A phenylalanine one residue from the C terminus stands out in this site on 4a-hydroxytetrahydrobiopterin dehydratase from Bacillales, a mostly helical surface that mixes leucines with charged side chains.

The target sequence is: MEDVKVQAEKMDGWSVENEVVIRKFKFVKYLDGISFAEKIGTYAESVQHHPFISIDYTTVTVSWTTHSKNALTEKDIAAAKACNNLYRLFN

The starting binder is an antibody Fv: VH: QVQLVQSGAEVKKPGASVKVSCKAFGYDFLFHRMHWVRQAPGQGLEWVGWIVPKFGKTNYAQKFQGRVTMTRDTSISTAYMELSRLRSDDTAVYYCARGGEYNPALDIWGQGTMVTVSS VL: DIQMTQSPSSVSASVGDRVTIACRASESISDSLNWYQQRPGKAPQLLIYAASSLQSGVPSRFSGSGSGTDFTLTINSLQPEDFATYYCQQDKKAPLTFGGGTKLEIK

A model of the two together, with the target as the first chain:
């Protein structure tokens, strides 16, 4: 079982900064970015763990951290992997 | 009621083609990969390939490359698998199965379509 | 291709027993391992995804463990409805590959 920070550093497209994992997702169509964000919201509600989401035209930025712990946890790793799997359906 | 409903059993001769359909109900057809998995009588499970319904992009197991074509009609939420140049060892139950949005596991399976290839 | 080896190929057990089924990948697949149950004459059903996550609606007597190359499905307190064949499957990379199956027979 690997340390959470080591796992975070291995995830495709995510960067680790101060106990936060961040990724920018690029889209061709604006509304695909909106749909992606909505589906991330649905995931977040189902697991009761919520990200920061920023939408700048066709770029969606998502970041995860565990606020109650002021740190990365396995919840953040699972969520980032979920975002990556979802993104594959858009490209 | 999330479900996948497949077309009925088929009996074919060697050299023919078969096209199996898989109609999706109760979920967003565009945002789940559709996989095809087969099972010869008394045997294990074998992955054939997947299609991404939104774009029509496919990925086939090498064994089937050149003989299988996966398509979809998004207007009726239906995926198709066509297998050509059939031979007796293609006799199997063919399943469609949905991949998850957030994890790739096959979380919903169709009932299966028996395809029998005999002379 | 990633080969998946399951053992045993069959097992007989009594209701109430604890059963373990092993699955080994020919190379590391991290936690990209799923378990399916197939009852006779039925389509497979997902039990466990991502090595250890229980699919919604699956009884808690089912559990999965492992990472890398070695994985285990455990059924605690075996029930009559657990008579089935169990398959592991990797989804790390295409082609997706299944183990050969383990037939669980209830004495």
């Amino acid at each position: 079982m690997e340390d959470v920070k080591v796992q975070a550093e291995k995830m495709d497209g995510w960067s680790v900064e101060n106990e936060v994992v961040i990724r920018k997702f690029k889209f061709v169509k604006y509304l695909d970015g909106i749909s992606f964000a909505e589906k991330i919201g649905t995931y977040a509600e189902s697991v009761q763990h919520h990200p920061f989401i920023s939408i700048d035209y066709t770029t969606v930025t998502v970041s995860w951290t565990t606020h109650s712990k002021n740190a990365l946890t396995e919840k953040d790793i699972a969520a980032a992997k979920a975002c990556n799997n979802l993104y594959r359906l858009f490209n | 009621q999330v479900q996948l409903v497949q077309s009925g059993a088929e009996v074919k001769k060697p050299g023919a083609s078969v096209k199996v359909s898989c109609k999706a109900f109760g979920y967003d057809f565009l945002f789940h990969r559709m996989h095809w998995v087969r099972q010869a009588p008394g045997q294990g499970l074998e992955w054939v390939g997947w299609i991404v319904p939104k774009f029509g992009k496919t990925n086939y197991a090498q064994k089937f490359q050149g003989r299988v074509t996966m398509t979809r009609d998004t207007s009726i939420s239906t995926a198709y698998m066509e297998l050509s140049r059939l031979r007796s060892d293609d006799t199997a139950v063919y399943y469609c199965a949905r991949g998850g949005e957030y994890n790739p596991a096959l979380d919903i399976w169709g009932q299966g379509t028996m395809v029998t290839v005999s002379s | 291709d990633i080969q998946m080896t399951q053992s045993p190929s069959s097992v007989s057990a009594s209701v109430g027993d604890r059963v373990t089924i092993a699955c080994r990948a020919s190379e590391s697949i991290s936690d990209s391992l799923n378990w399916y149950q197939q009852r006779p004459g039925k389509a497979p059903q997902l039990l466990i995804y991502a090595a250890s996550s229980l699919q919604s609606g699956v009884p808690s007597r089912f559990s999965g463990s492992g990472s890398g190359t070695d994985f285990t499905l455990t059924i605690n307190s075996l029930q009559p409805e657990d008579f089935a064949t169990y398959y592991c499957q990797q989804d790390k990379k295409a082609p997706l590959t299944f183990g050969g199956g383990t037939k669980l027979e209830i004495k």

All structures and effects on binding here are computed, and none comes from an experiment. Binder residues are marked VH or VL and numbered sequentially along each chain; unmarked residues belong to the target. Each variant is made from the running best and compared with it.

What does VH K57→T do to the starting design?

This CDR-H2 lysine only grazes the target's N91. Even so, the mutation is predicted to be severely damaging. No reliable binding arrangement emerges, a loss that so faint a contact does not explain.

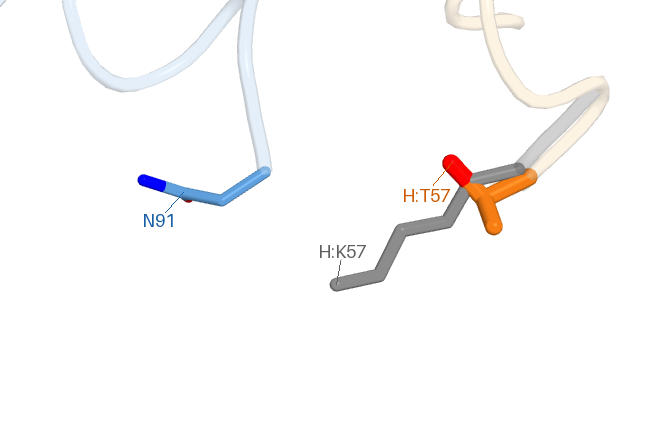
VH K57→T is overlaid on the earlier pose near N91, with the old side chain gray, the new one orange and target residues blue. Throughout, dashed lines are the polar contacts of just the one model drawn; the description keeps to bonds found in a majority of the models.

How does VH K54→R compare?

The lysine, also in CDR-H2, forms a salt bridge with D32. The variant is predicted to bind more tightly and becomes the running best. Arginine keeps the bridge, although it sits near the positive K29. Its broad guanidinium group may pair better with the carboxylate.

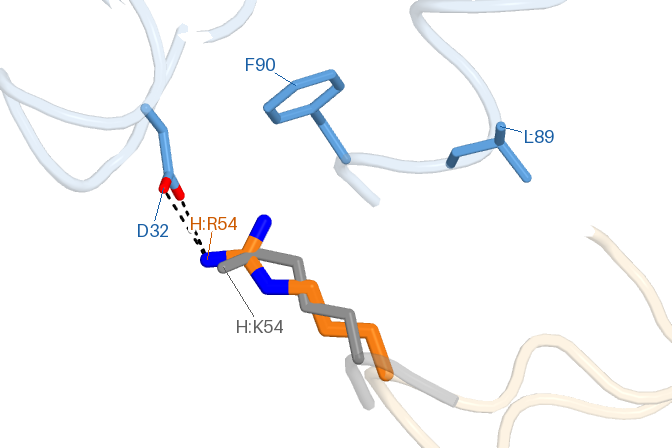
VH K54→R is shown with target D32, L89 and F90.

What happens with VH V52→H and VH F55→M together?

In CDR-H2, the valine brushes L89 and the phenylalanine rests against F90 and N91. This variant is expected to be a much weaker binder, and it cannot be placed with confidence. A polar ring may fit poorly beside L89, or methionine may replace the aromatic contact badly; the two effects cannot be separated.

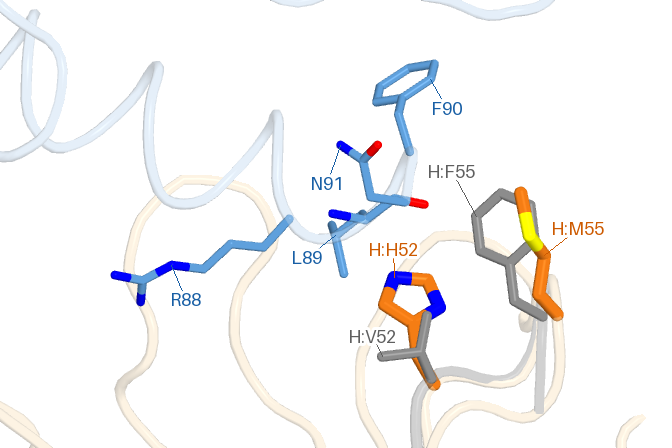
VH V52→H and VH F55→M are overlaid on the earlier pose beside target R88, L89, F90 and N91.

What about VH R54→I with VH G100→N?

The arginine pairs with D32, while the CDR-H3 glycine hydrogen-bonds to N85 through its backbone. The combination is predicted to be highly deleterious, leaving no dependable model of the complex. Isoleucine cannot form the salt bridge, and asparagine may crowd the loop, so either could be responsible.

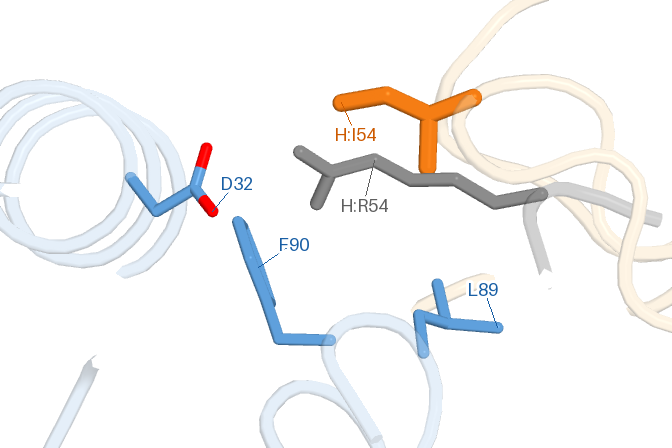
VH R54→I appears with target D32, L89 and F90.

How does VL S30→H fare?

This CDR-L1 serine has no lasting contact with the target. The mutation is predicted to be neutral and is not kept. Histidine gains a hydrogen bond to E2, but VH P104 loses its contact with N85, and the changes may cancel.

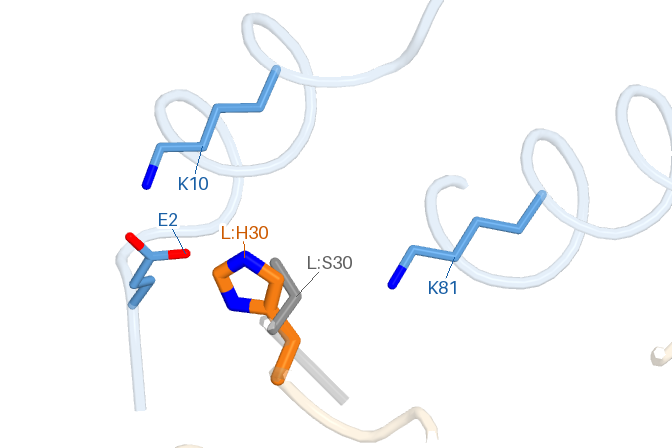
VL S30→H is drawn with target E2, K10 and K81.

What follows from reversing a charge with VL D31→K?

The CDR-L1 aspartate forms a salt bridge with K81. The variant is predicted to bind more weakly. Lysine finds no stable partner, so the lost charge pair is the likely cost.

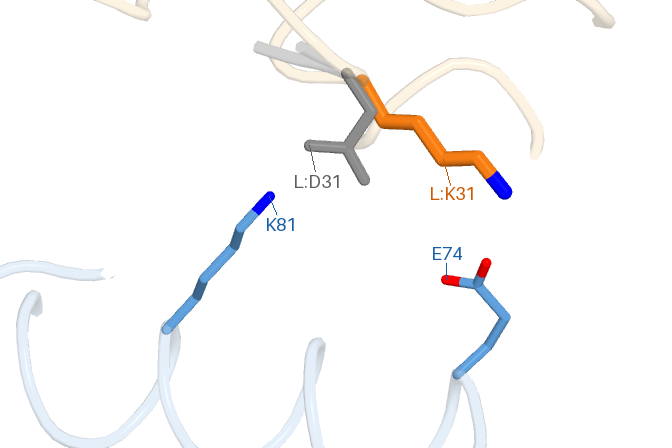
VL D31→K is shown with target E74 and K81.

What is the effect of VH R33→P?

This CDR-H1 arginine lies near R88, another positive charge. Proline is predicted to be tolerated, with no clear gain, and is not carried forward. Both it and VH V52 settle against L89. Relief from repulsion may be offset by proline's constraint on the backbone.

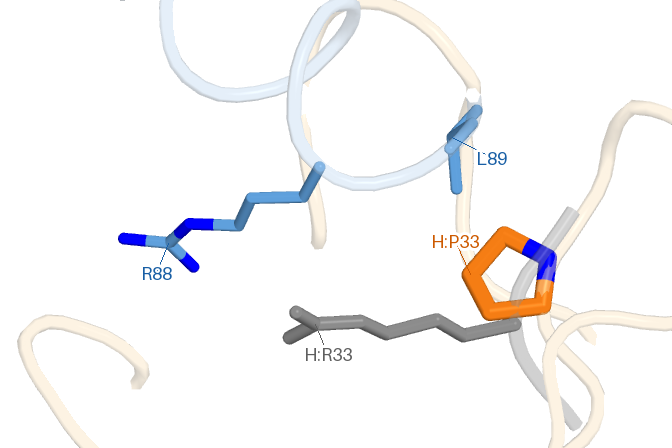
VH R33→P appears beside target R88 and L89.

And the same substitution in CDR-H2, VH R54→P?

Here the arginine bridges to D32, with K29 nearby. The mutation is predicted to be very damaging, and the binder's placement becomes uncertain. Proline removes the charge and may also distort the loop.

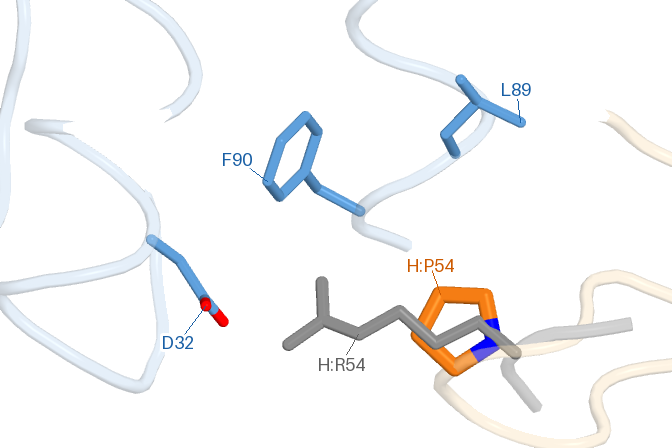
VH R54→P is drawn with target D32, L89 and F90.

What do VH Y102→D and VH N103→D do in CDR-H3?

The tyrosine nestles among K39, Y43, A82 and L86 and hydrogen-bonds to the K39 backbone; the asparagine skims N85. The variant is predicted to bind far more weakly, with no trustworthy bound structure. Putting a small acid in place of a well-packed ring is a plausible cause, though neither mutation is tested alone.

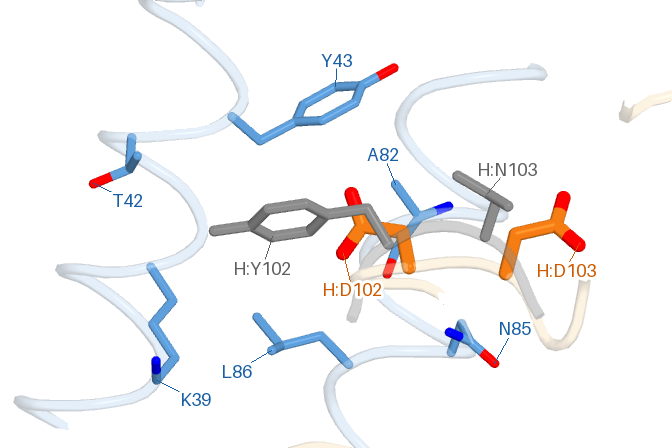
VH Y102→D and VH N103→D are overlaid on the earlier pose with target K39, Y43, A82, N85 and L86.

What does adding a hydroxyl through VH F55→Y change?

The phenylalanine lies against F90 and N91. Tyrosine is predicted to be advantageous and joins VH R54 in the running best. It preserves that packing and adds a hydrogen bond to D32. VH V52 now contacts L89, while VH R54 meets F90 and hydrogen-bonds to the L89 backbone, suggesting that the hydroxyl helps seat the whole loop.

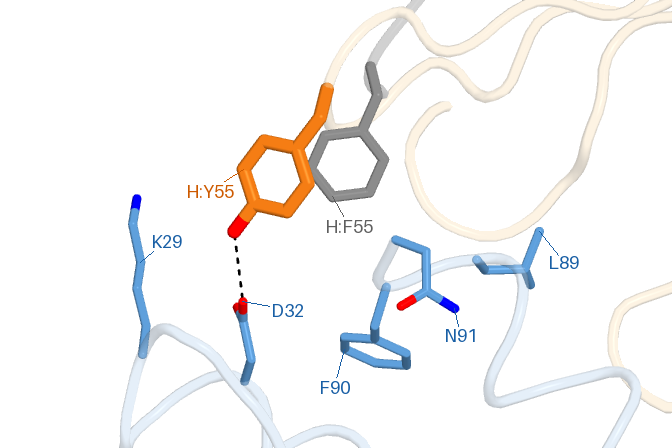
VH F55→Y is shown among target K29, D32, L89, F90 and N91.

How does the design respond to VH D28→S?

This CDR-H1 aspartate makes no persistent target contact. Nevertheless, the variant is expected to be a far weaker binder, with no well-defined complex. The contacts do not explain this; an effect on loop shape or overall charge is possible.

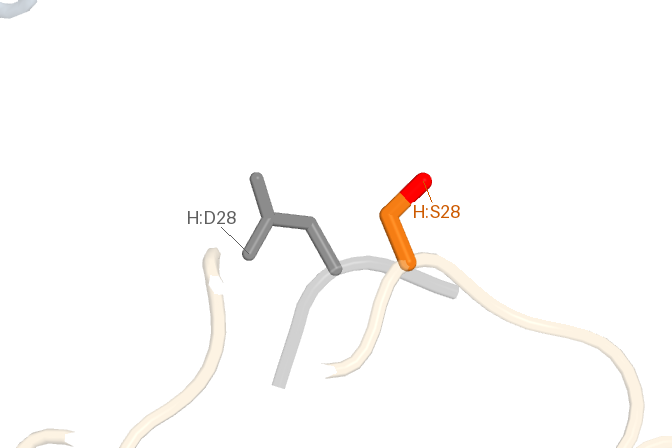
VH D28→S is shown with no target residue close enough to draw.

What comes of VH K57→Y?

The lysine has only a glancing contact with N91. Tyrosine is predicted to be strongly deleterious, and no reliable placement results. Since threonine and tyrosine both fare badly, lysine's charge or flexibility may matter more than its contact suggests.

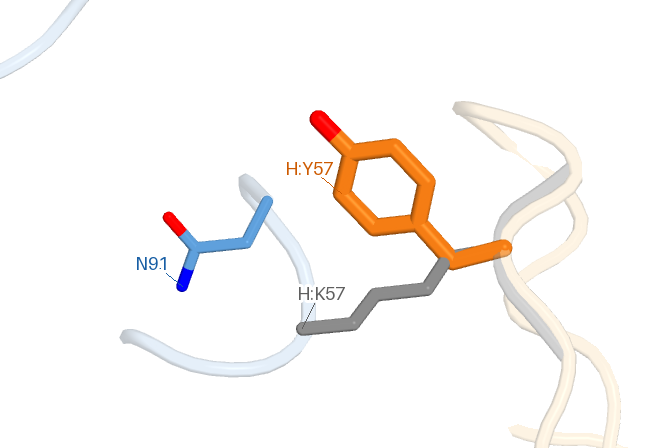
VH K57→Y is overlaid on the earlier pose near target N91.

How do VH N103→Y and VL D31→W act together?

The asparagine lightly touches N85, and the aspartate pairs with K81. The variant is predicted to bind much more weakly, and its bound arrangement is unresolved. Losing the salt bridge probably contributes, and either bulky ring could add crowding.

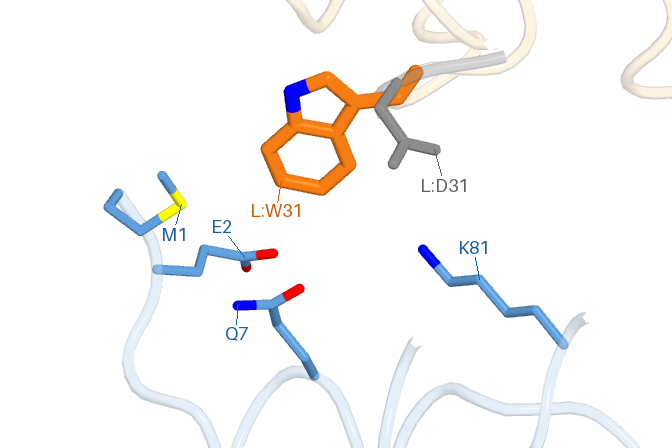
VL D31→W appears with target M1, E2, Q7 and K81.

What about the single mutation VL D31→L?

Again the aspartate's partner is K81. A weaker binder is expected. Leucine makes no sustained target contact, just as lysine makes none here, which supports a need for negative charge.

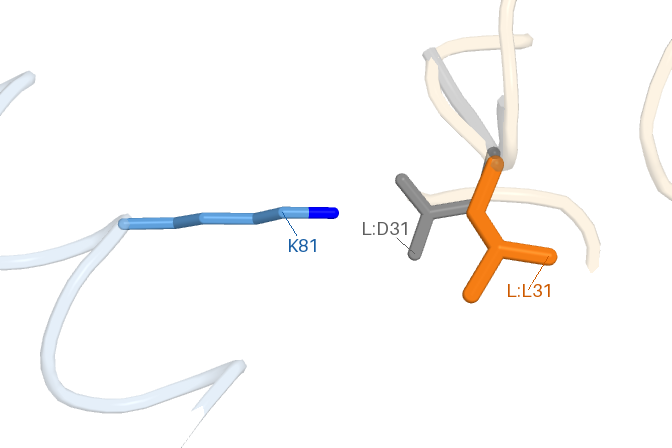
VL D31→L is drawn beside target K81.

Where do VH R54→Y and VH Y55→E lead?

Both original residues engage D32 and F90, with the arginine also bonding to the L89 backbone and the tyrosine contacting N91. The pair of mutations is predicted to be severely damaging and yields no convincing complex. D32 loses its positive partner and may be repelled by glutamate, although the blame cannot be divided.

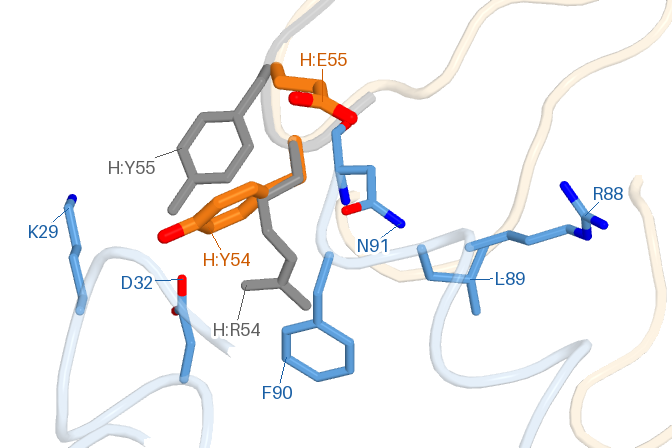
VH R54→Y and VH Y55→E are overlaid on the earlier pose with target K29, D32, L89, F90 and N91.

What results from VH R33→E with VH P104→K?

The arginine lies against R88 despite their like charges, and the CDR-H3 proline just reaches N85. Together the mutations are predicted to be beneficial, and both enter the running best. Glutamate forms a salt bridge with R88, lysine packs alongside that same residue, and the VH N103 backbone hydrogen-bonds to it. VH K57 also settles against N91, while VH E101 loses packing with K39 but keeps their salt bridge. Turning repulsion into attraction is a likely reason, but neither mutation is isolated.

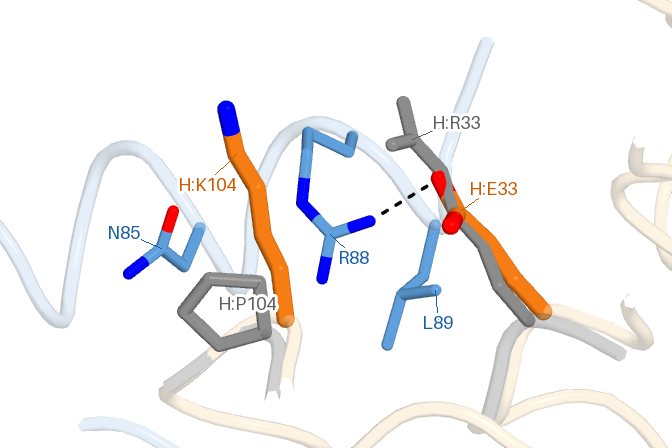
VH R33→E and VH P104→K are shown with target N85, R88 and L89.

Which design is best overall?

It carries VH R33→E, VH K54→R, VH F55→Y and VH P104→K. Its interface is confidently modelled, and it is predicted to bind far more tightly than the start.

Its sequence is: VH: QVQLVQSGAEVKKPGASVKVSCKAFGYDFLFHEMHWVRQAPGQGLEWVGWIVPRYGKTNYAQKFQGRVTMTRDTSISTAYMELSRLRSDDTAVYYCARGGEYNKALDIWGQGTMVTVSS VL: DIQMTQSPSSVSASVGDRVTIACRASESISDSLNWYQQRPGKAPQLLIYAASSLQSGVPSRFSGSGSGTDFTLTINSLQPEDFATYYCQQDKKAPLTFGGGTKLEIK

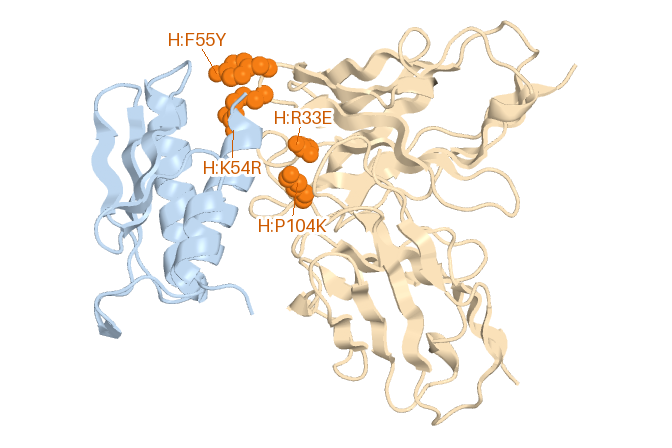
The whole final complex shows the target in pale blue, the binder in pale orange and side chains that differ from the start as orange spheres.

What does this target want from a binder?

The predictions favor aromatic packing flanked by complementary charges, mostly from VH. VH Y102 fits among K39, Y43, A82 and L86, while VH F31, VH V52 and VH Y55 cover the patch around L89 and F90. D32 is best served by arginine at VH 54 and a tyrosine hydroxyl at VH 55. Acids suit the target's positive residues: VH E101 faces K39, and VH E33, accompanied by VH K104, faces R88.

The predictions also favor keeping VH D28, VH K57 and VL D31, although the last one's bridge to K81 is not among the final modelled contacts. They disfavor removing the positive charge at VH 54 and, on the evidence of paired mutations only, replacing the rings at VH 55 or VH 102 with nonaromatic side chains.